The binder covers a patch of strands and loops on a bulb-type lectin domain-containing protein from Silvanigrellaceae, and also reaches the target's hydrophobic N-terminal stretch. The patch mixes aromatic side chains with polar and charged ones.

Target sequence: MKRLAMLSVIFAVPFIAEAKSILEPGETLTAGRVLQSPNGCFTLGFRDQGNLVLVNKSGTVIWSSGTFNSNATQLYINYGGDLKLLNSAGNPINWDTKTSGAYGFLRLQNDGNLVIYNDSFVPLWHIGTYNASCG

Starting binder: QKYKEEVKKLSESELLSYIDDLLILFYKIMGSYEFLFLSDAEMFKEFKKAVYENGSGKYSEEEKEEAIEDFILYLALKEEVKKLRRQ

Predicted complex (target, then binder):
Amino acid sequence: MKRLAMLSVIFAVPFIAEAKSILEPGETLTAGRVLQSPNGCFTLGFRDQGNLVLVNKSGTVIWSSGTFNSNATQLYINYGGDLKLLNSAGNPINWDTKTSGAYGFLRLQNDGNLVIYNDSFVPLWHIGTYNASCG
Amino acid sequence: QKYKEEVKKLSESELLSYIDDLLILFYKIMGSYEFLFLSDAEMFKEFKKAVYENGSGKYSEEEKEEAIEDFILYLALKEEVKKLRRQ
Repeated sequence: MKRLAMLSVIFAVPFIAEAKSILEPGETLTAGRVLQSPNGCFTLGFRDQGNLVLVNKSGTVIWSSGTFNSNATQLYINYGGDLKLLNSAGNPINWDTKTSGAYGFLRLQNDGNLVIYNDSFVPLWHIGTYNASCG
Repeated sequence: QKYKEEVKKLSESELLSYIDDLLILFYKIMGSYEFLFLSDAEMFKEFKKAVYENGSGKYSEEEKEEAIEDFILYLALKEEVKKLRRQ
């Protein structure tokens, strides 16, 4: 196991440049923008007229919402923790996580997993792509 | 709490990145992701079992100690994120 890198990073280490890896409560991610894991390996964004897609550095598709041609242009998490896809008029399409958790926020993680946490950092929902290949 | 002063120096994005990297390590030790949804106490109990009982012969005594310290660090990182999010 490679323990030393973690402790050395915390106690000795320069700031790593930040990517946007979180969708905050009430926030919208629009088509043309992305979430990226802090390590740069995984990117979440819109393709194919409304399909939300997670890819690694090689462009390999790890997961998608399966919403091809839905015309979704917005990824939105409400203050109650429900993650939704919206069209350009702001109307939900037929896709959501059905999650309930006050001030839920969405994280794209270094392990390739996409997770909704509540404000106590308790996981409420995930896509289950932990241990994904960076490519 | 151990590491309390060290983790306070980190930005939220740094805290979260370290949490993710520790989760990757823990998946390697425990062989599953389902532990994430346990309480911290139950997760720590299962993690210790994985390190000391199921990992006997796989890990040096130093590696076992480091794994426990990494779990304690993980708890401290999570607590700091919770504090920042409640502000």

All structures and outcomes here are model predictions, with no experimental test behind them. Every replacement is in the binder, and each variant is built on the running best.

## Lys82→Leu

Lys82, in the binder's last helix, rests against target Ser120 and Phe121. Scored against the running best, the Lys82→Leu variant is predicted to bind far worse. The model finds no reliable placement for it. Leucine might seem a good neighbor for phenylalanine, but this site may need lysine's reach and charged tip.

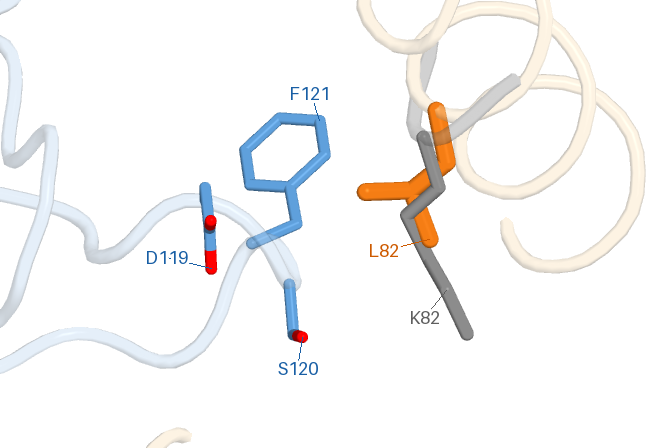
Lys82→Leu near target Asp119, Ser120 and Phe121, with the old side chain gray, the new one orange and target residues blue. Each close-up shows one of several predicted models, with close polar atoms joined by dashes; the discussion ignores those that don't recur across predictions.

## Lys82→Arg

Next, Lys82→Arg changes the same contact with target Ser120 and Phe121. Predicted binding holds, and lysine stays. Arginine hydrogen-bonds to the Ser120 backbone but leaves Phe121. Together with the leucine result, this suggests that a long, basic side chain suits the position.

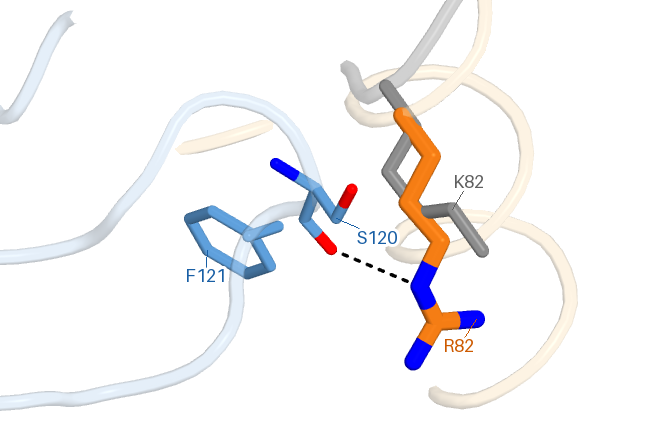
Lys82→Arg beside target Ser120 and Phe121.

## Ile24→Leu and Glu63→Asp

Ile24 lies against target Asn110 and Asp111, while Glu63 only grazes target Met1. The computed consequence of Ile24→Leu with Glu63→Asp is greatly weakened binding, with no dependable pose. Both changes are conservative. Altered branching at position 24 is the likelier cause, given its closer contact, but the pair cannot be separated.

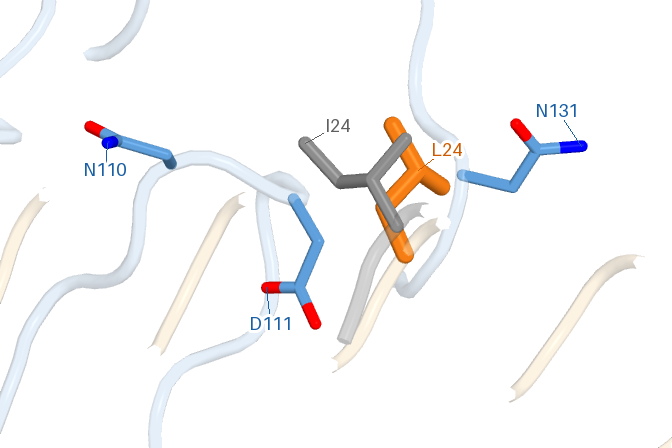
Ile24→Leu near target Asn110, Asp111 and Asn131.

## Leu16→Tyr and Asp20→Tyr

Leu16 touches target Arg107 and Phe121. Asp20 forms a salt bridge with Arg107, contacts target Gln109 and Asn110, and hydrogen-bonds to the Asn110 backbone. Computationally, the binder carrying Leu16→Tyr and Asp20→Tyr compares very unfavorably with the running best. No convincing complex emerges. Tyrosine cannot make the salt bridge, and two large rings may crowd the site, though neither replacement is tested alone.

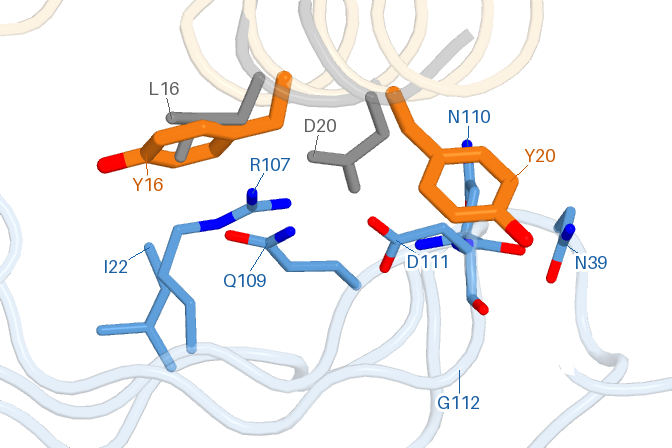
Leu16→Tyr and Asp20→Tyr laid onto the earlier design's pose, near target Arg107, Gln109 and Asn110.

## Tyr33→Ser

Tyr33, in the third helix, leans on target His126 and Tyr130. With Tyr33→Ser, the binder is expected to bind more strongly, and this becomes the running best. Serine keeps the Tyr130 contact and hydrogen-bonds to the backbone of target Gly128. Binder Gly31 gains a backbone hydrogen bond to Tyr130, and binder Phe37 reaches target Leu124. The smaller side chain probably lets this segment settle closer.

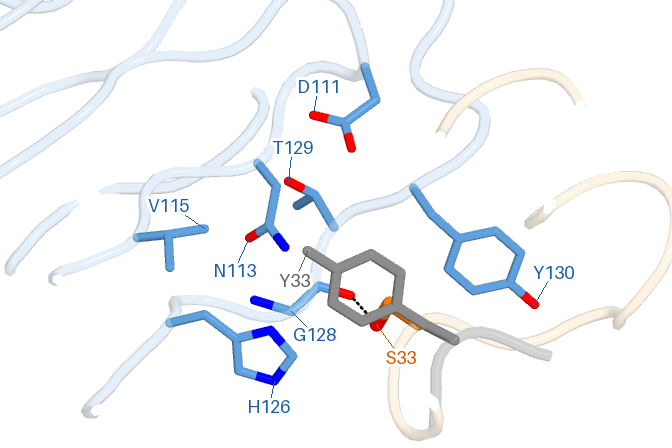
Tyr33→Ser near target His126, Gly128 and Tyr130.

## Leu23→Met and Glu63→Arg

Leu23 brushes target Gln109 and Asp111, and Glu63 now has no stable target contact. The variant with Leu23→Met and Glu63→Arg is judged worse by the model. Neither new residue engages the target consistently. Binder Leu36 and Glu69 gain contacts with target His126 and Arg3, respectively, but Gly31 loses its hydrogen bond to target Tyr130. The cost seems indirect and could come from either replacement.

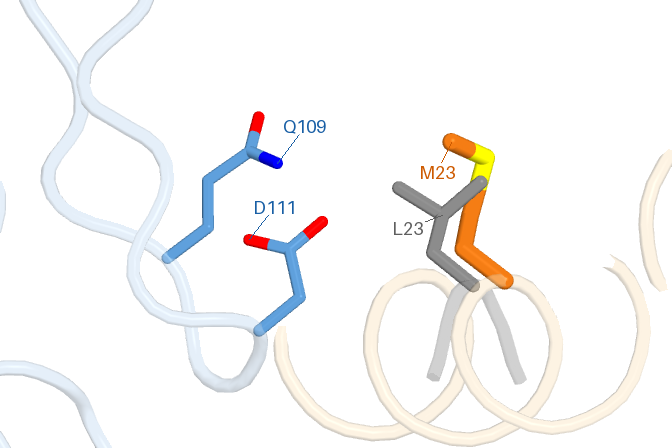
Leu23→Met near target Gln109 and Asp111.

## Phe37→Ala and Glu66→Gln

Phe37 spans target Pro123, Leu124, Trp125 and His126, whereas Glu66 just skims target Arg3. For Phe37→Ala with Glu66→Gln, predicted binding worsens sharply. Gln66 settles against Arg3, but Ala37 has no lasting contact, and binder Ile24 slips off target Asn110. Losing the ring's broad hydrophobic surface is the probable cause, although the lost charge at position 66 may contribute.

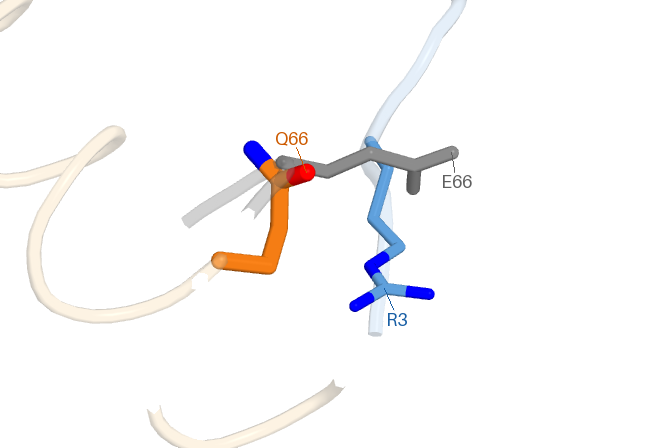
Glu66→Gln beside target Arg3.

## Ser17→Asp

Ser17, in the second helix, hydrogen-bonds to target Asn110. The modelled consequence of Ser17→Asp is strengthened binding, so it is carried forward. Aspartate keeps that bond, and far along the chain binder Arg86 gains contact with target Asp119. A negative charge may suit the neighborhood of target Arg107, but no new salt bridge appears, and the contacts do not fully explain the gain.

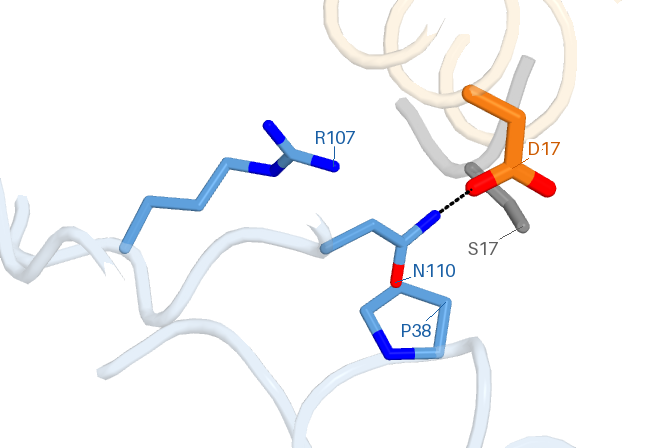
Ser17→Asp near target Pro38, Arg107 and Asn110.

## Asp21→Glu

In the running best, Asp21 has no persistent partner on the target. Computationally, the binder carrying Asp21→Glu binds comparably, and the replacement is not kept. The longer acid only grazes target Asn110, while binder Glu34 gains a hydrogen bond to target His126. An acid at position 21 seems to add little at either length.

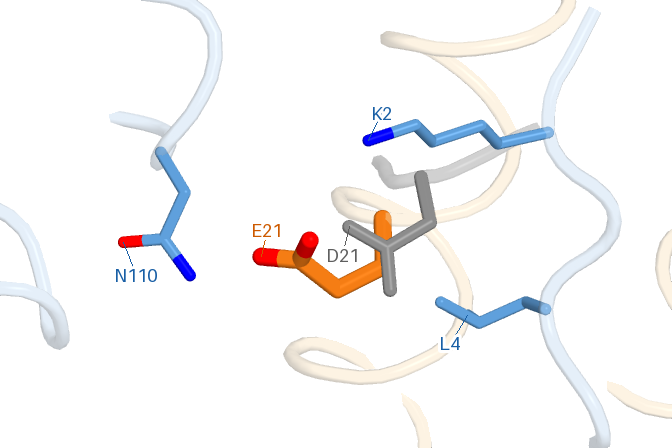
Asp21→Glu near target Lys2, Leu4 and Asn110.

## Leu23→Lys

Leu23 still sits at the fringe of target Gln109 and Asp111. Given Leu23→Lys, the binder is expected to bind much less strongly. Lysine hydrogen-bonds to target Tyr117, but binder Leu36 loses target Pro123, and binder Phe37 loses target Leu124 and Trp125. The new bond apparently cannot pay for the disturbed hydrophobic packing. Leucine may help position the third helix, which would also fit the methionine variant.

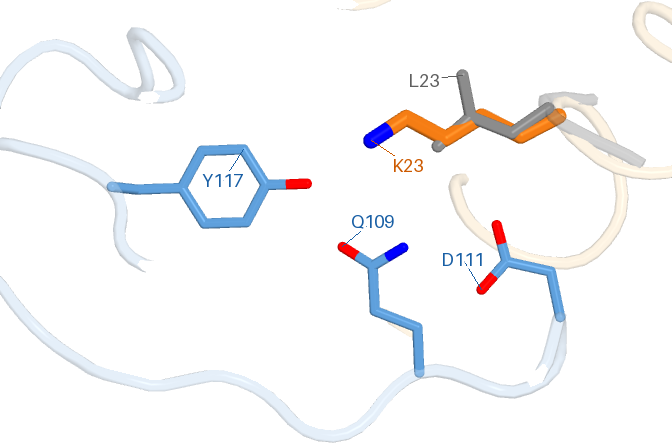
Leu23→Lys near target Gln109, Asp111 and Tyr117.

## Asp70→Gln

Asp70 makes only glancing contact with target Met1 and Lys2. Set against the running best, the Asp70→Gln variant is predicted to be equivalent, and aspartate stays. Glutamine finds no regular partner, so in this pose there is probably little to gain or lose.

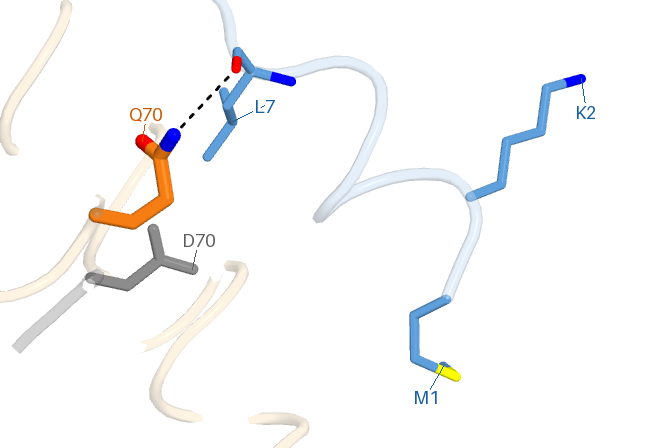
Asp70→Gln near target Met1, Lys2 and Leu7.

## Ile19→Phe and Asp21→Ala

Ile19 sits against target Phe121, and Asp21 remains without a steady partner. With Ile19→Phe and Asp21→Ala together, predicted binding improves, and both enter the running best. Phe19 keeps the Phe121 contact, and Ala21 meets target Phe11. The pose shifts: binder Asp70 forms a salt bridge with target Arg3, while binder Asp17 loses its hydrogen bond to target Asn110. Aromatic packing and removal of a charge near the hydrophobic N-terminal stretch are both plausible contributors.

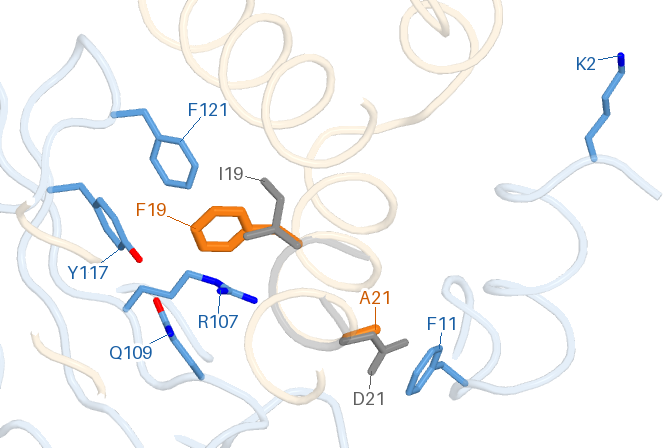
Ile19→Phe and Asp21→Ala near target Phe11, Tyr117 and Phe121.

## Ala21→Leu and Leu25→His

Ala21 contacts target Phe11, and Leu25 lightly touches target Arg3. The computed consequence of Ala21→Leu with Leu25→His is preserved binding, and neither is adopted. Neither new side chain holds a target contact. Binder Asp17 regains target Asn110 and binder Glu69 meets Arg3, while binder Tyr18 and Tyr27 lose target Leu7 and Asn131, respectively. These exchanges may roughly cancel.

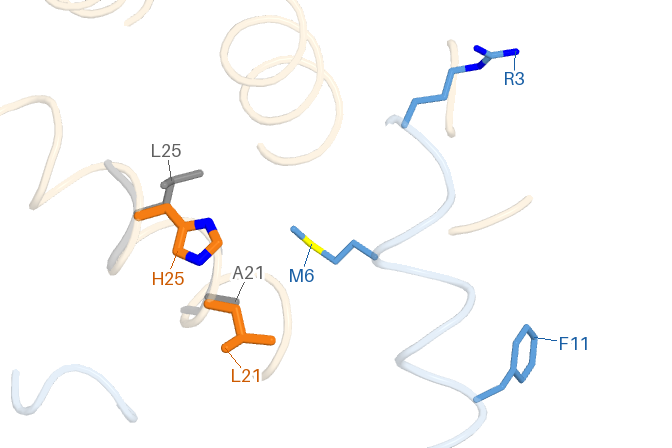
Ala21→Leu and Leu25→His near target Arg3, Met6 and Phe11.

## Leu10→Val and Phe19→Leu

Leu10, in a binder loop, grazes target Leu4, and Phe19 rests on target Phe121. In the model, the binder carrying Leu10→Val and Phe19→Leu compares unfavorably with the running best. Val10 reaches target Phe11, Leu19 still touches Phe121, and binder Asp17 recovers its bond to target Asn110, but binder Glu6 loses Leu4. The result fits a preference for a ring at position 19, though that position never changes alone.

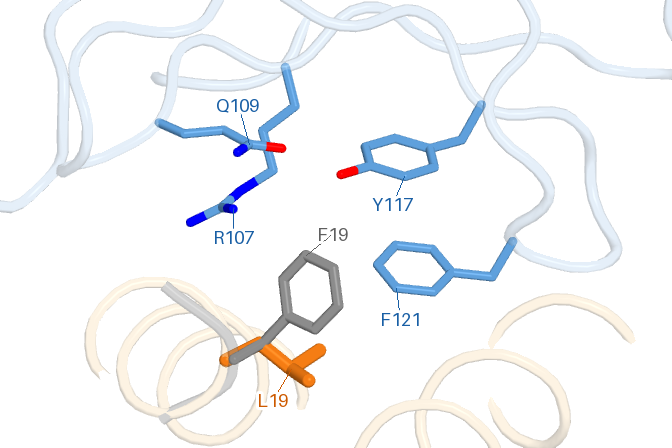
Phe19→Leu near target Arg107, Gln109, Tyr117 and Phe121.

## Arg86→Lys

Arg86, near the binder's C-terminus, hydrogen-bonds to target Ser120. With Arg86→Lys, the binder is expected to bind about as strongly, so arginine remains. Lysine keeps the hydrogen bond and adds a salt bridge to target Asp119. An exposed ion pair often gains little over contact with water, which may explain the tie.

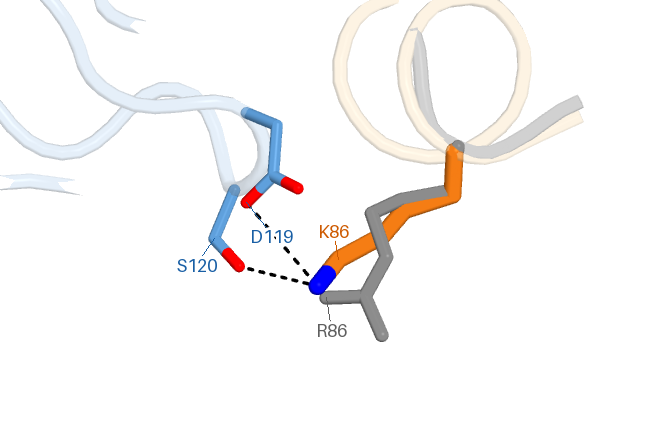
Arg86→Lys beside target Asp119 and Ser120.

## Leu73→Gln

Leu73, in the last helix, nestles against target Leu4. The Leu73→Gln variant is predicted to bind far worse than the running best, and no trustworthy pose is found. A polar amide probably spoils this hydrophobic contact, and it may also unsettle the binder's own helix packing.

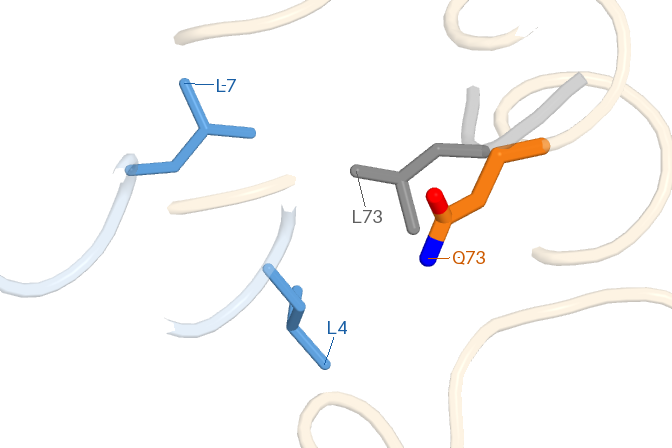
Leu73→Gln laid onto the earlier design's pose, near target Leu4 and Leu7.

## The final design and what the target wants

The overall best carries Tyr33→Ser, Ser17→Asp, Ile19→Phe and Asp21→Ala. It is predicted to bind far better than the start, with a confidently modelled interface.

Final binder: QKYKEEVKKLSESELLDYFDALLILFYKIMGSSEFLFLSDAEMFKEFKKAVYENGSGKYSEEEKEEAIEDFILYLALKEEVKKLRRQ

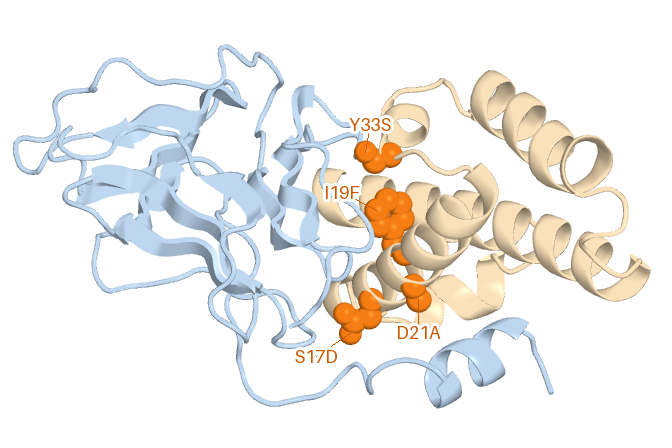
The final complex, with the target pale blue, the binder pale orange and side chains that differ from the start as orange spheres.

The predictions favor hydrophobic binder side chains at three sites: Phe37 and Leu36 around target Pro123 to His126, Leu16 and Phe19 against target Phe121, and Leu73 against target Leu4. Around target Arg107 and Asn110, they favor acids at binder positions 17 and 20, with Ile24 kept beside target Asp111. Small, polar Ser33 suits target Gly128 and Tyr130, and a long, basic residue at 82 suits target Ser120. Binder positions 21 and 86 are more tolerant, as was 70 before the pose shifted.

The replacements to avoid on their own are leucine at 82, lysine at 23 and glutamine at 73. Paired variants also argue, less directly, against tyrosines at 16 and 20, leucine at 24 and alanine at 37. A new polar contact is not enough for a predicted gain, especially when it costs hydrophobic packing elsewhere.